The target was a HicA-family toxin, the toxin component of a toxin-antitoxin system from Anaerococcus.

Target sequence: MTNDTIYGTIIAGGEKYLTKKDKLIKKMKTNPNNISPDEIEKVLEWEGFERRKSNAGSHKVFKRKSDGKVFNLVLARNPVKKYQVEDLLKILDGED

Starting antibody Fv, numbered sequentially along each chain (H: marks heavy-chain residues, L: marks light-chain residues, and target residues have no prefix): VH: QVQLQQSGAELVRPGTSVKMSCKAAGYHFEYYPRGWIKQRPGHGLEWIGDIYLVEGYINYNEKFKVKATLTADTSSVTAYMQLSSLTSEDSAIYYCTREDPSLRRYWGQGTLVTVSA VL: DIVMTQSPSSLAMSVGQKVTLSCKSSQSLSDDDDDDAWLAWYQQKPGQSPKMLVYFLSNRNSGVPDRFIGSGSGTDFTLTISSVQAEDLADYFCQQYYSSSLTFGAGTKLELK

The predicted pose of the binder on its target:
């Protein structure tokens, strides 16, 4: 399990126990123009997606075996284009 | 639901050009690539090319690189295809398509082009 | 370009029968260890644009009935309709997107007896 659970000393005190995934998803929602390809790939990995070997050059295709969902990271530039960040968030929310 | 709105049918003469449009404003995935596909009776489906609206990248089928010119207007989320030097071989239905983030492909209603002397 | 060969070219069936449509590619549409392939199936009813039924070999698109089953591996692929319905009268096309140069099969016309 690659997610850190920081749930420990500070539950009643209001200190946050957000996972690294939760923090990055929050960043994607609040600052979608400043998300790196590495950050997108970490979220995909934490969400259970595995990268497919791609023969189409600049495409990075990810598939989640649990439900068969697919995400294509188009032209993996840094930063990732905002529309792709927003579309990933929609997929993670169960759209489609 | 995703819908593509293609421009209306064209009746044109040989040797001329025609330009058609494909708009998807208001859809979640409006910035993903647009493709163009030709269908003639007896010749099946032929992929013409894809244009990546935001990135500006165009991937042409080599067979159509001279015949077809793909352009786009990102602000109106509209893709265009111009066919040049029309002949009877260009009479077809031309479909606009849109990818989604999962590489599914959705098709517009088609634009019928009839090239007649 | 990857050549896609569909068979049969046409087929007449009765409602309720199982239909198997064949699609063969001139080269593999999947990489080692993949359990899917870069293959889609489309249905085109008379007078309509094509609609995607299946993508990545076996994923049914939203709203596609369970009777449509994509399968295969390597260069050999099938679309199975487990119990044909009257509304399934259409042309069926396979399409590869393994390469950046997309190609389609010539199609199979499904007719009802």
């Amino acid at each position: 399990m690659t997610n850190d659970t920081i749930y420990g000393t500070i539950i009643a005190g209001g200190e946050k126990y957000l996972t690294k995934k939760d923090k990055l998803i929050k960043k994607m929602k609040t600052n979608p123009n400043n998300i790196s390809p590495d950050e997108i790939e970490k979220v995909l990995e934490w969400e259970g997606f595995e990268r497919r070997k791609s023969n189409a050059g600049s495409h990075k295709v990810f598939k989640r075996k649990s439900d068969g969902k697919v995400f294509n990271l188009v032209l993996a530039r840094n930063p990732v284009k905002k529309y792709q960040v927003e579309d990933l968030l929609k997929i993670l929310d169960g759209e489609d | 639901q995703v819908q593509l709105q293609q421009s209306g049918a064209e009746l044109v003469r040989p040797g001329t050009s025609v330009k058609m449009s494909c708009k998807a404003a208001g859809y979640h995935f409006e910035y993903y690539p647009r493709g163009w596909i030709k269908q003639r009776p007896g010749h099946g489906l032929e992929w013409i090319g894809d244009i990546y609206l935001v990135e500006g990248y165009i991937n042409y089928n080599e067979k159509f690189k001279v015949k077809a010119t793909l352009t786009a207007d990102t602000s109106s989320v509209t893709a265009y295809m111009q066919l040049s030097s029309l002949t009877s071989e260009d009479s077809a239905i031309y479909y606009c398509t849109r990818e989604d983030p999962s590489l599914r492909r959705y098709w517009g209603q088609g634009t019928l082009v009839t090239v007649s002397a | 370009d990857i050549v896609m060969t569909q068979s049969p070219s046409s087929l007449a069936m009765s409602v309720g029968q199982k239909v198997t449509l064949s699609c063969k590619s001139s080269q593999s549409l999947s990489d080692d260890d993949d359990d899917d392939a870069w293959l889609a199936w489309y249905q085109q009813k008379p007078g309509q644009s094509p609609k995607m039924l299946v993508y990545f070999l076996s994923n049914r698109n939203s709203g596609v009935p369970d009777r449509f089953i994509g399968s295969g591996s390597g260069t050999d692929f099938t679309l199975t309709i487990s119990s044909v319905q009257a509304e399934d009268l259409a042309d069926y096309f396979c399409q590869q997107y393994y390469s950046s140069s997309l190609t389609f099969g010539a199609g199979t016309k499904l007719e009802l007896k």

All structures and binding outcomes described here were predicted by computation, and none was measured.

The first mutant changed H:glutamate 55 to arginine, and it scored below the starting design, which served as the template until something outscored it. In CDR-H2, H:Glu55 had rested against the target's Leu75 and Tyr83 and hydrogen-bonded to Tyr83. Arginine lost these contacts and brought its positive charge close to Arg77, so repulsion probably added to the cost.

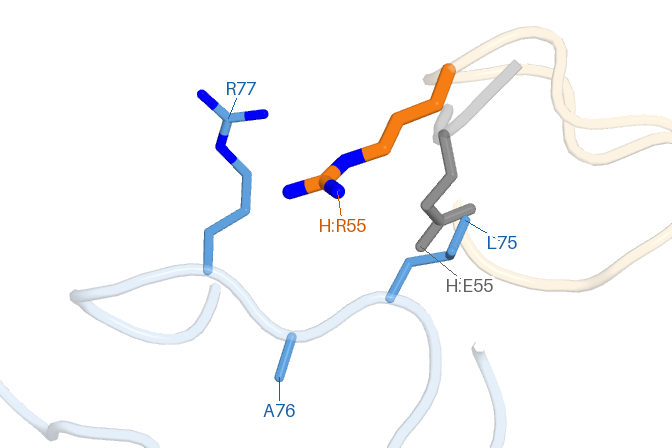
H:glutamate 55 to arginine near Leu75, Ala76 and Arg77, with the old binder laid onto the new pose, the old side chain gray, the new one orange and target residues blue. These views use one predicted model apiece and draw its polar contacts as dashes; the text counts only contacts that most of the models share.

Predicted affinity fell when H:arginine 104 was changed to alanine. This CDR-H3 arginine had formed a salt bridge with Asp96, and alanine, short and uncharged, made no lasting contact with the target. The binder also shifted, with H:His28 moving from Lys90 to Tyr83.

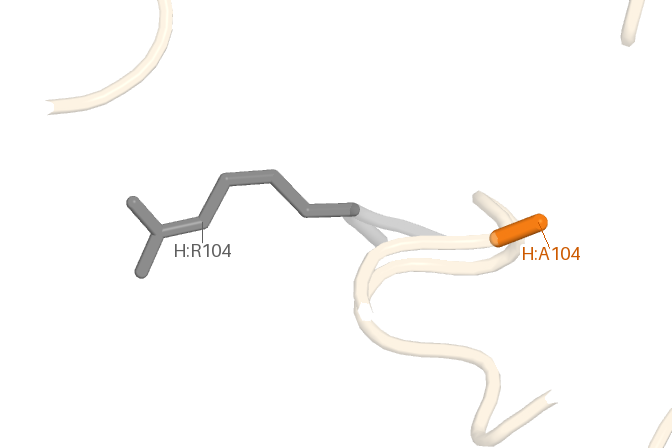
H:arginine 104 to alanine, with the old binder overlaid on the new pose and no target residue near enough to draw.

A double mutant, H:glutamate 55 to aspartate with H:leucine 103 to isoleucine, was expected to be a weaker binder. H:Asp55 hydrogen-bonded to Ser58 instead of Tyr83, while position 103 in CDR-H3 left Val61 and Asn72 for Lys69 and Val70. Although both mutations were chemically conservative, the binder adopted a different pose, and neither could be blamed individually.

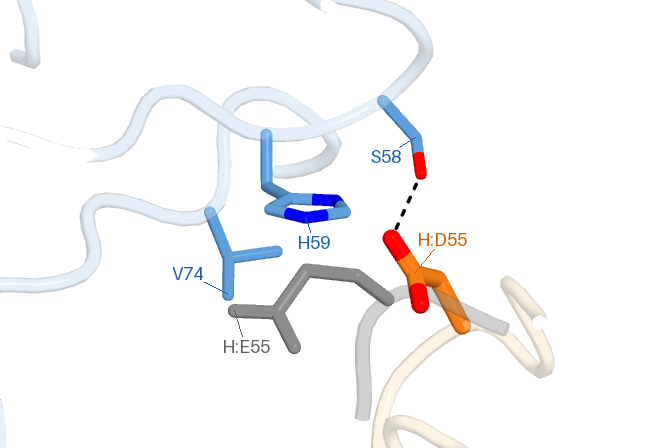
H:glutamate 55 to aspartate near Ser58, His59 and Val74, with the old binder overlaid on the new pose.

Combining H:serine 102 to aspartate with H:arginine 104 to methionine decreased predicted affinity. H:Ser102, in CDR-H3, had lain against Val70 and hydrogen-bonded to its backbone. In a shifted pose, the aspartate found a salt bridge with Arg52 and a hydrogen bond to His59, while methionine had no stable partner. The new interactions apparently did not repay the loss of those with Val70 and Asp96.

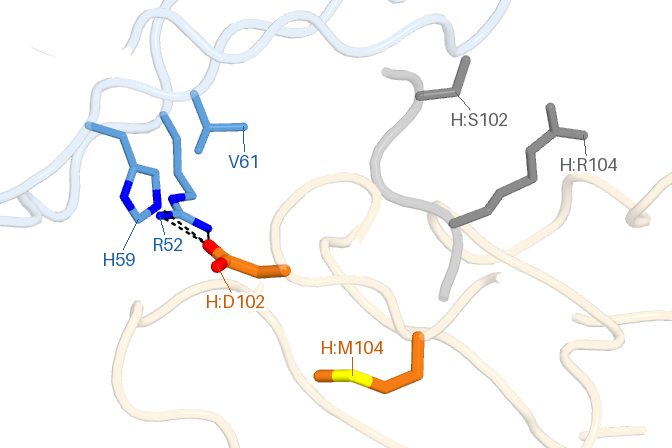
H:serine 102 to aspartate and H:arginine 104 to methionine, with Arg52, His59 and Val61 drawn and the old binder overlaid on the new pose.

The mutation of H:arginine 104 to tyrosine scored far below the template. Tyrosine could not supply the charge that had paired with Asp96, but no reliable pose emerged, so contacts could not explain the size of the drop.

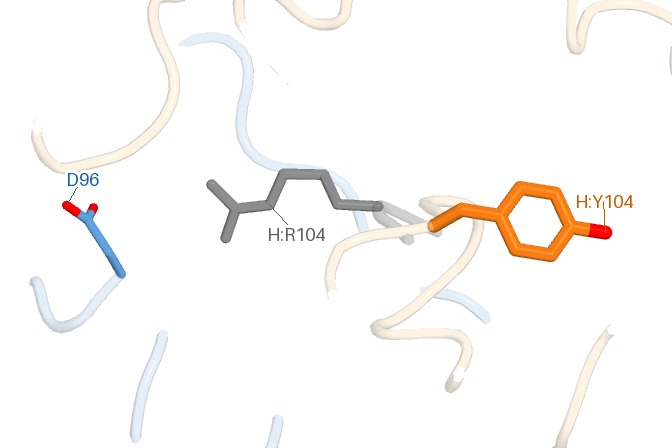
H:arginine 104 to tyrosine, shown with Asp96.

Changing H:leucine 103 to aspartate made predicted affinity fall. Leucine had packed against Val61 and Asn72, whereas aspartate offered only a hydrogen bond to Asn72. A carboxylate is costly to strip of water and is a poor neighbor for valine, which suggested that this spot favored a hydrophobic side chain.

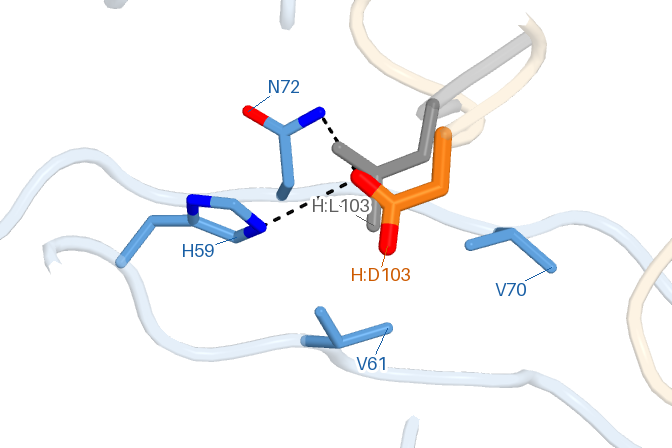
H:leucine 103 to aspartate among His59, Val61, Val70 and Asn72.

The next mutant paired H:histidine 28 to asparagine with H:arginine 104 to asparagine, and it scored below the template. H:His28 in CDR-H1 had leaned on Lys90, and H:Arg104 had paired with Asp96. Neither asparagine held on to the target, so either loss could have contributed.

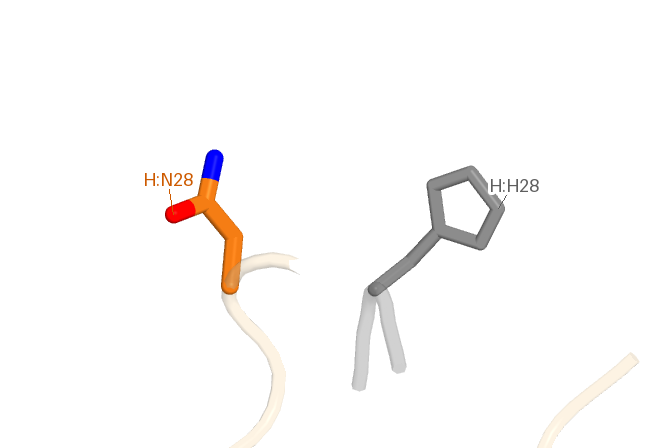
H:histidine 28 to asparagine, with the old binder overlaid on the new pose and no target residue within drawing range.

With H:valine 54 changed to methionine, predicted affinity stayed about level, and the template was kept. The CDR-H2 valine had touched Lys81 and Tyr83, and methionine retained only Tyr83. The position seemed to tolerate a longer hydrophobic side chain without profiting from it.

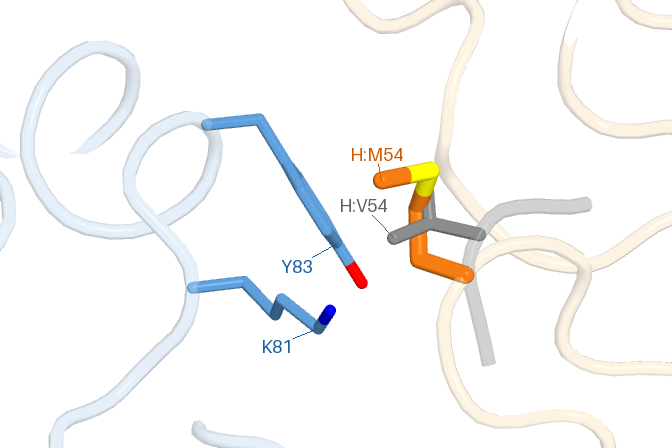
H:valine 54 to methionine beside Lys81 and Tyr83.

On its own, H:arginine 104 to asparagine was expected to give a weaker binder. The salt bridge to Asp96 disappeared, and the only other change in contacts was a new hydrogen bond from H:Tyr32 to Asp87. With so little else disturbed, this was good evidence that the charge pair mattered in this template. It also showed that the earlier asparagine pair had not needed its mutation at H:His28 to lose ground.

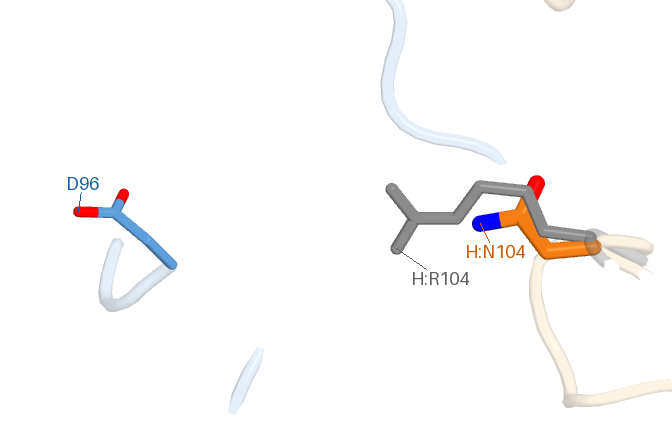
H:arginine 104 to asparagine, shown with Asp96.

Predicted affinity decreased for H:serine 102 to aspartate as a single mutation. Aspartate still lay against Val70 but no longer hydrogen-bonded to its backbone. A serine hydroxyl can donate a hydrogen bond and a charged carboxylate cannot, which may explain the loss. The negative charge of nearby Asp96 may also have been unwelcoming.

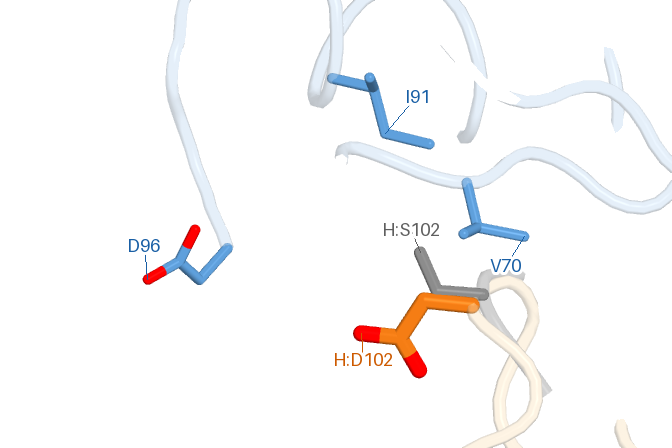
H:serine 102 to aspartate with Val70, Ile91 and Asp96.

Mutating H:arginine 104 to isoleucine gave a design that scored below the template. Isoleucine found nothing to replace the Asp96 salt bridge, and the binder shifted, rearranging its CDR-H1 contacts around Tyr83 and Asp87. Small, polar, aromatic and aliphatic replacements had all fared worse than arginine, consistent with a role for its charge and reach.

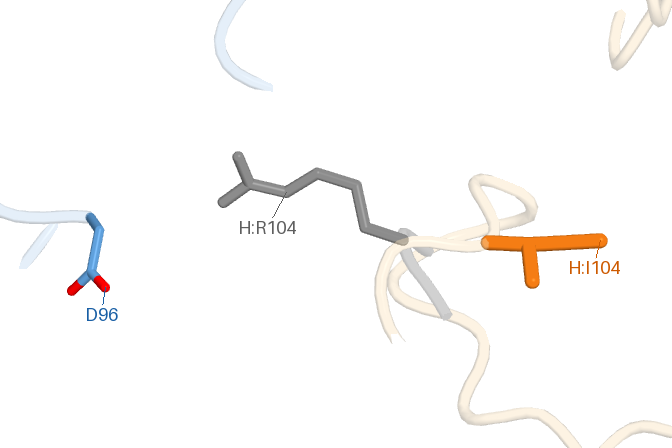
H:arginine 104 to isoleucine, shown with Asp96.

The change of H:tyrosine 32 to lysine left predicted affinity roughly unchanged and was not carried forward. The CDR-H1 tyrosine had packed against Val74, Tyr83 and Asp87. Lysine instead formed a salt bridge with Asp87, while H:His28, H:Phe29 and H:Tyr31 lost their packing. The new charge pair may have just offset the surface given up.

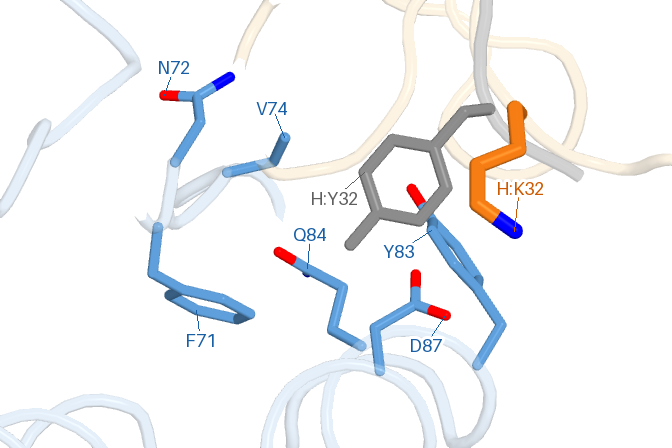
H:tyrosine 32 to lysine with Phe71, Asn72, Val74, Tyr83, Gln84 and Asp87.

Together, H:tyrosine 52 to leucine and H:aspartate 100 to lysine scored about the same as the template, which stayed in place. In CDR-H2, leucine gave up the tyrosine's hydrogen bond to His59 and its packing on Val74, and met Leu75 instead. In CDR-H3, lysine removed a negative charge close to Asp96 but only grazed that residue. A loss and a gain may have cancelled, though the pose shifted and neither mutation was tested alone.

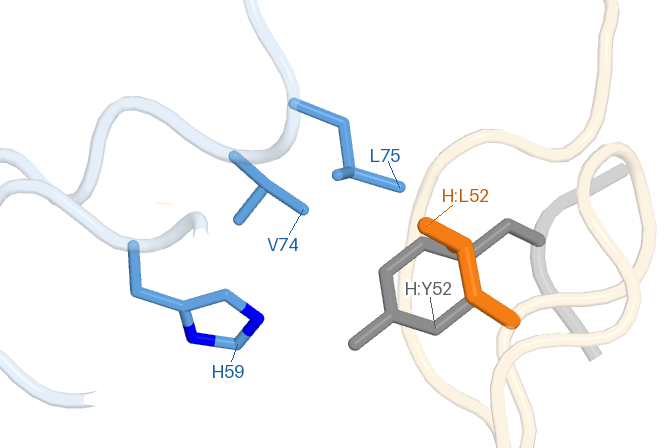
H:tyrosine 52 to leucine near His59, Val74 and Leu75.

Predicted affinity rose when L:serine 99 was changed to aspartate, and this mutant became the template. The CDR-L3 serine had made no persistent contact, and aspartate merely brushed Asn55 and Ala56, so direct contacts did not explain the gain. Elsewhere, L:Trp38 gained packing against Arg52 and Lys53, and H:Tyr32 hydrogen-bonded to Asp87, while some CDR-H1 packing was lost. Extra negative charge may have suited the basic target loop that carries Arg51, Arg52 and Lys53.

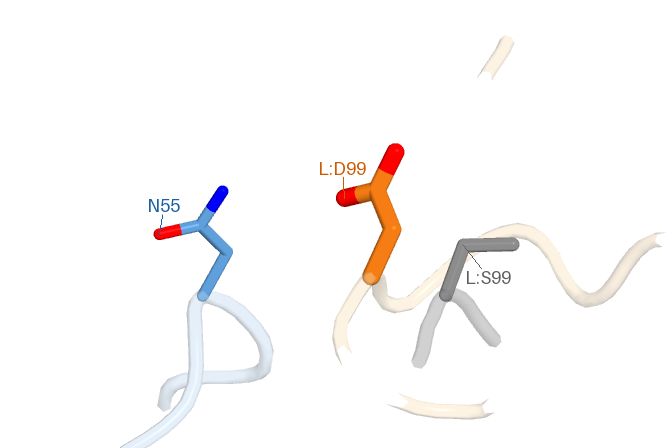
L:serine 99 to aspartate beside Asn55.

On the new template, H:glutamate 55 to tryptophan with H:proline 101 to isoleucine made predicted affinity fall steeply. H:Glu55 had been touching Leu75 and Arg77, and tryptophan extended that to Val74, Lys81 and Tyr83. In CDR-H3, isoleucine kept the proline's backbone hydrogen bond with Asn72 and its contact with Asp87, and added Phe71. The broader packing did not account for the result. Removing an acid near Arg77 or pressing a larger hydrophobic group against Asp87 could have been costly, but the two effects were not separated.

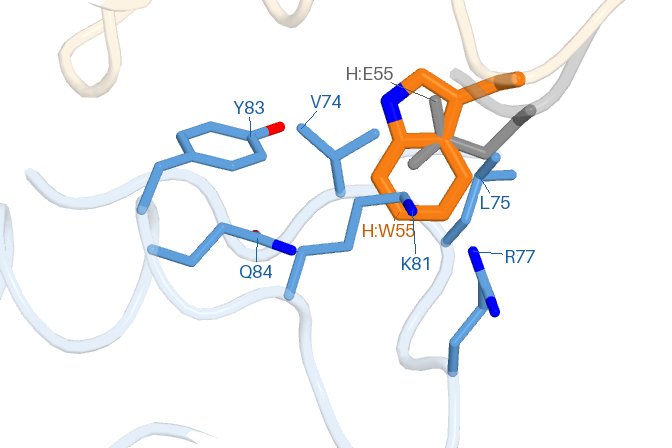
H:glutamate 55 to tryptophan with Val74, Leu75, Arg77, Lys81, Tyr83 and Gln84.

Pairing H:proline 101 to serine with L:tryptophan 38 to tyrosine increased predicted affinity, and both mutations joined L:Asp99 in the template. H:Ser101 preserved the backbone hydrogen bond with Asn72, packed against Phe71 and Asp87, and added hydrogen bonds to Gln84 and Asp87 that proline's side chain could not offer. In CDR-L1, tyrosine stayed against Ser54 and Val61, gave up the tryptophan's packing on Arg52 and Lys53, and hydrogen-bonded to the backbone of Arg52 rather than Lys53. Better-matched polar groups plausibly helped, but the credit belonged to the pair.

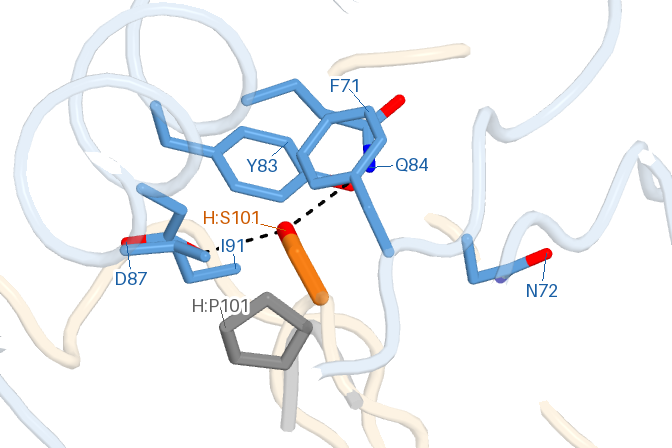
H:proline 101 to serine among Phe71, Asn72, Tyr83, Gln84, Asp87 and Ile91.

A mutant carrying H:tyrosine 57 to asparagine and L:aspartate 36 to glutamine was expected to be a much weaker binder. H:Tyr57 in CDR-H2 had covered Val74, and the smaller asparagine lost touch with the target. L:Asp36 in CDR-L1 had formed salt bridges with Arg52 and Lys63, whereas neutral glutamine only skimmed Gly68. The binder shifted, and L:Asp31 and L:Asp34 picked up Lys63, apparently without making up the difference. Both the lost packing and the lost charge could have mattered.

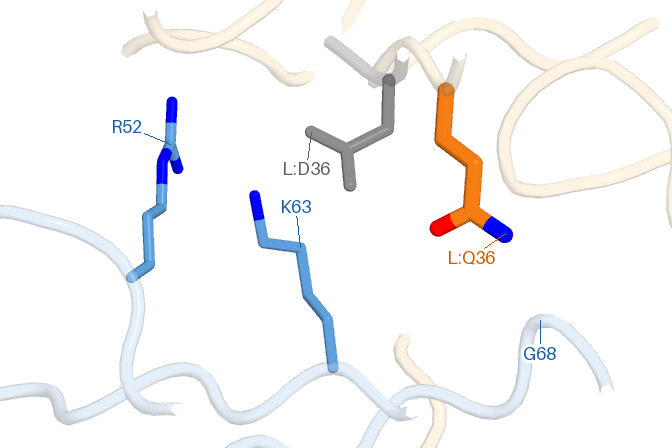
L:aspartate 36 to glutamine with Arg52, Lys63 and Gly68.

The best design overall carried L:serine 99 to aspartate, H:proline 101 to serine and L:tryptophan 38 to tyrosine. It scored far above the starting design, and its interface was predicted with confidence.

Final sequence: VH: QVQLQQSGAELVRPGTSVKMSCKAAGYHFEYYPRGWIKQRPGHGLEWIGDIYLVEGYINYNEKFKVKATLTADTSSVTAYMQLSSLTSEDSAIYYCTREDSSLRRYWGQGTLVTVSA VL: DIVMTQSPSSLAMSVGQKVTLSCKSSQSLSDDDDDDAYLAWYQQKPGQSPKMLVYFLSNRNSGVPDRFIGSGSGTDFTLTISSVQAEDLADYFCQQYYDSSLTFGAGTKLELK

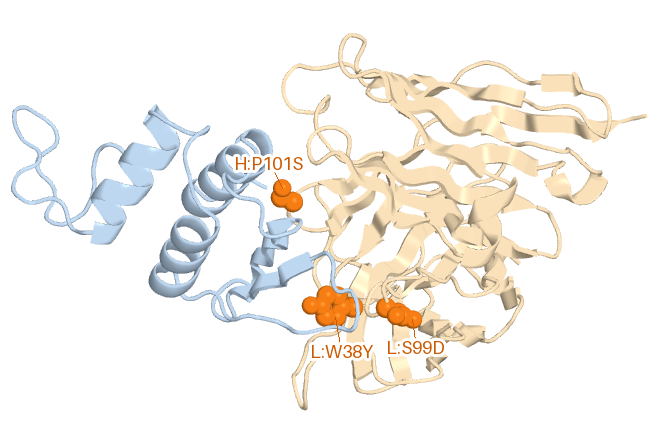
The whole final complex, with the target pale blue, the binder pale orange and the side chains that differ from the start as orange spheres.

Taken together, the predictions favored a CDR-H3 that lay along the target strand from Val70 to Asn72. In the best design, small hydroxyl side chains served there: H:Ser101 reached Gln84 and Asp87 while its backbone paired with Asn72, and H:Ser102 bonded to the backbone of Val70. Hydrophobic H:Leu103 covered Val61. Arginine was preferred at H:104 over every replacement tried, although its salt bridge to Asp96 was not among the final design's contacts.

On the light chain, the predictions favored acidic side chains toward the target's basic patch, with L:Asp31 and L:Asp36 at Arg52, L:Asp36 also at Lys63, and L:Asp99 helping for less certain reasons. An aromatic ring able to hydrogen-bond fitted at L:38. In the other heavy-chain loops, the best design kept H:Tyr31, H:Tyr32, H:Tyr52 and H:Tyr57 over the surface formed by Val74 and Tyr83, with H:Glu55 near Arg77 and Lys81. There was some latitude at H:32 and H:54, and at H:52 and H:100 when changed together.

The changes to avoid, on these predictions, were aspartate at H:102 or H:103, arginine at H:55 and uncharged replacements for H:Arg104. Paired mutations also warned against enlarging H:55 and H:101 with hydrophobic side chains, and against giving up the H:Tyr57 ring together with the L:Asp36 charge. Matching the target's charges and hydrogen-bonding groups appeared to matter more than covering extra surface.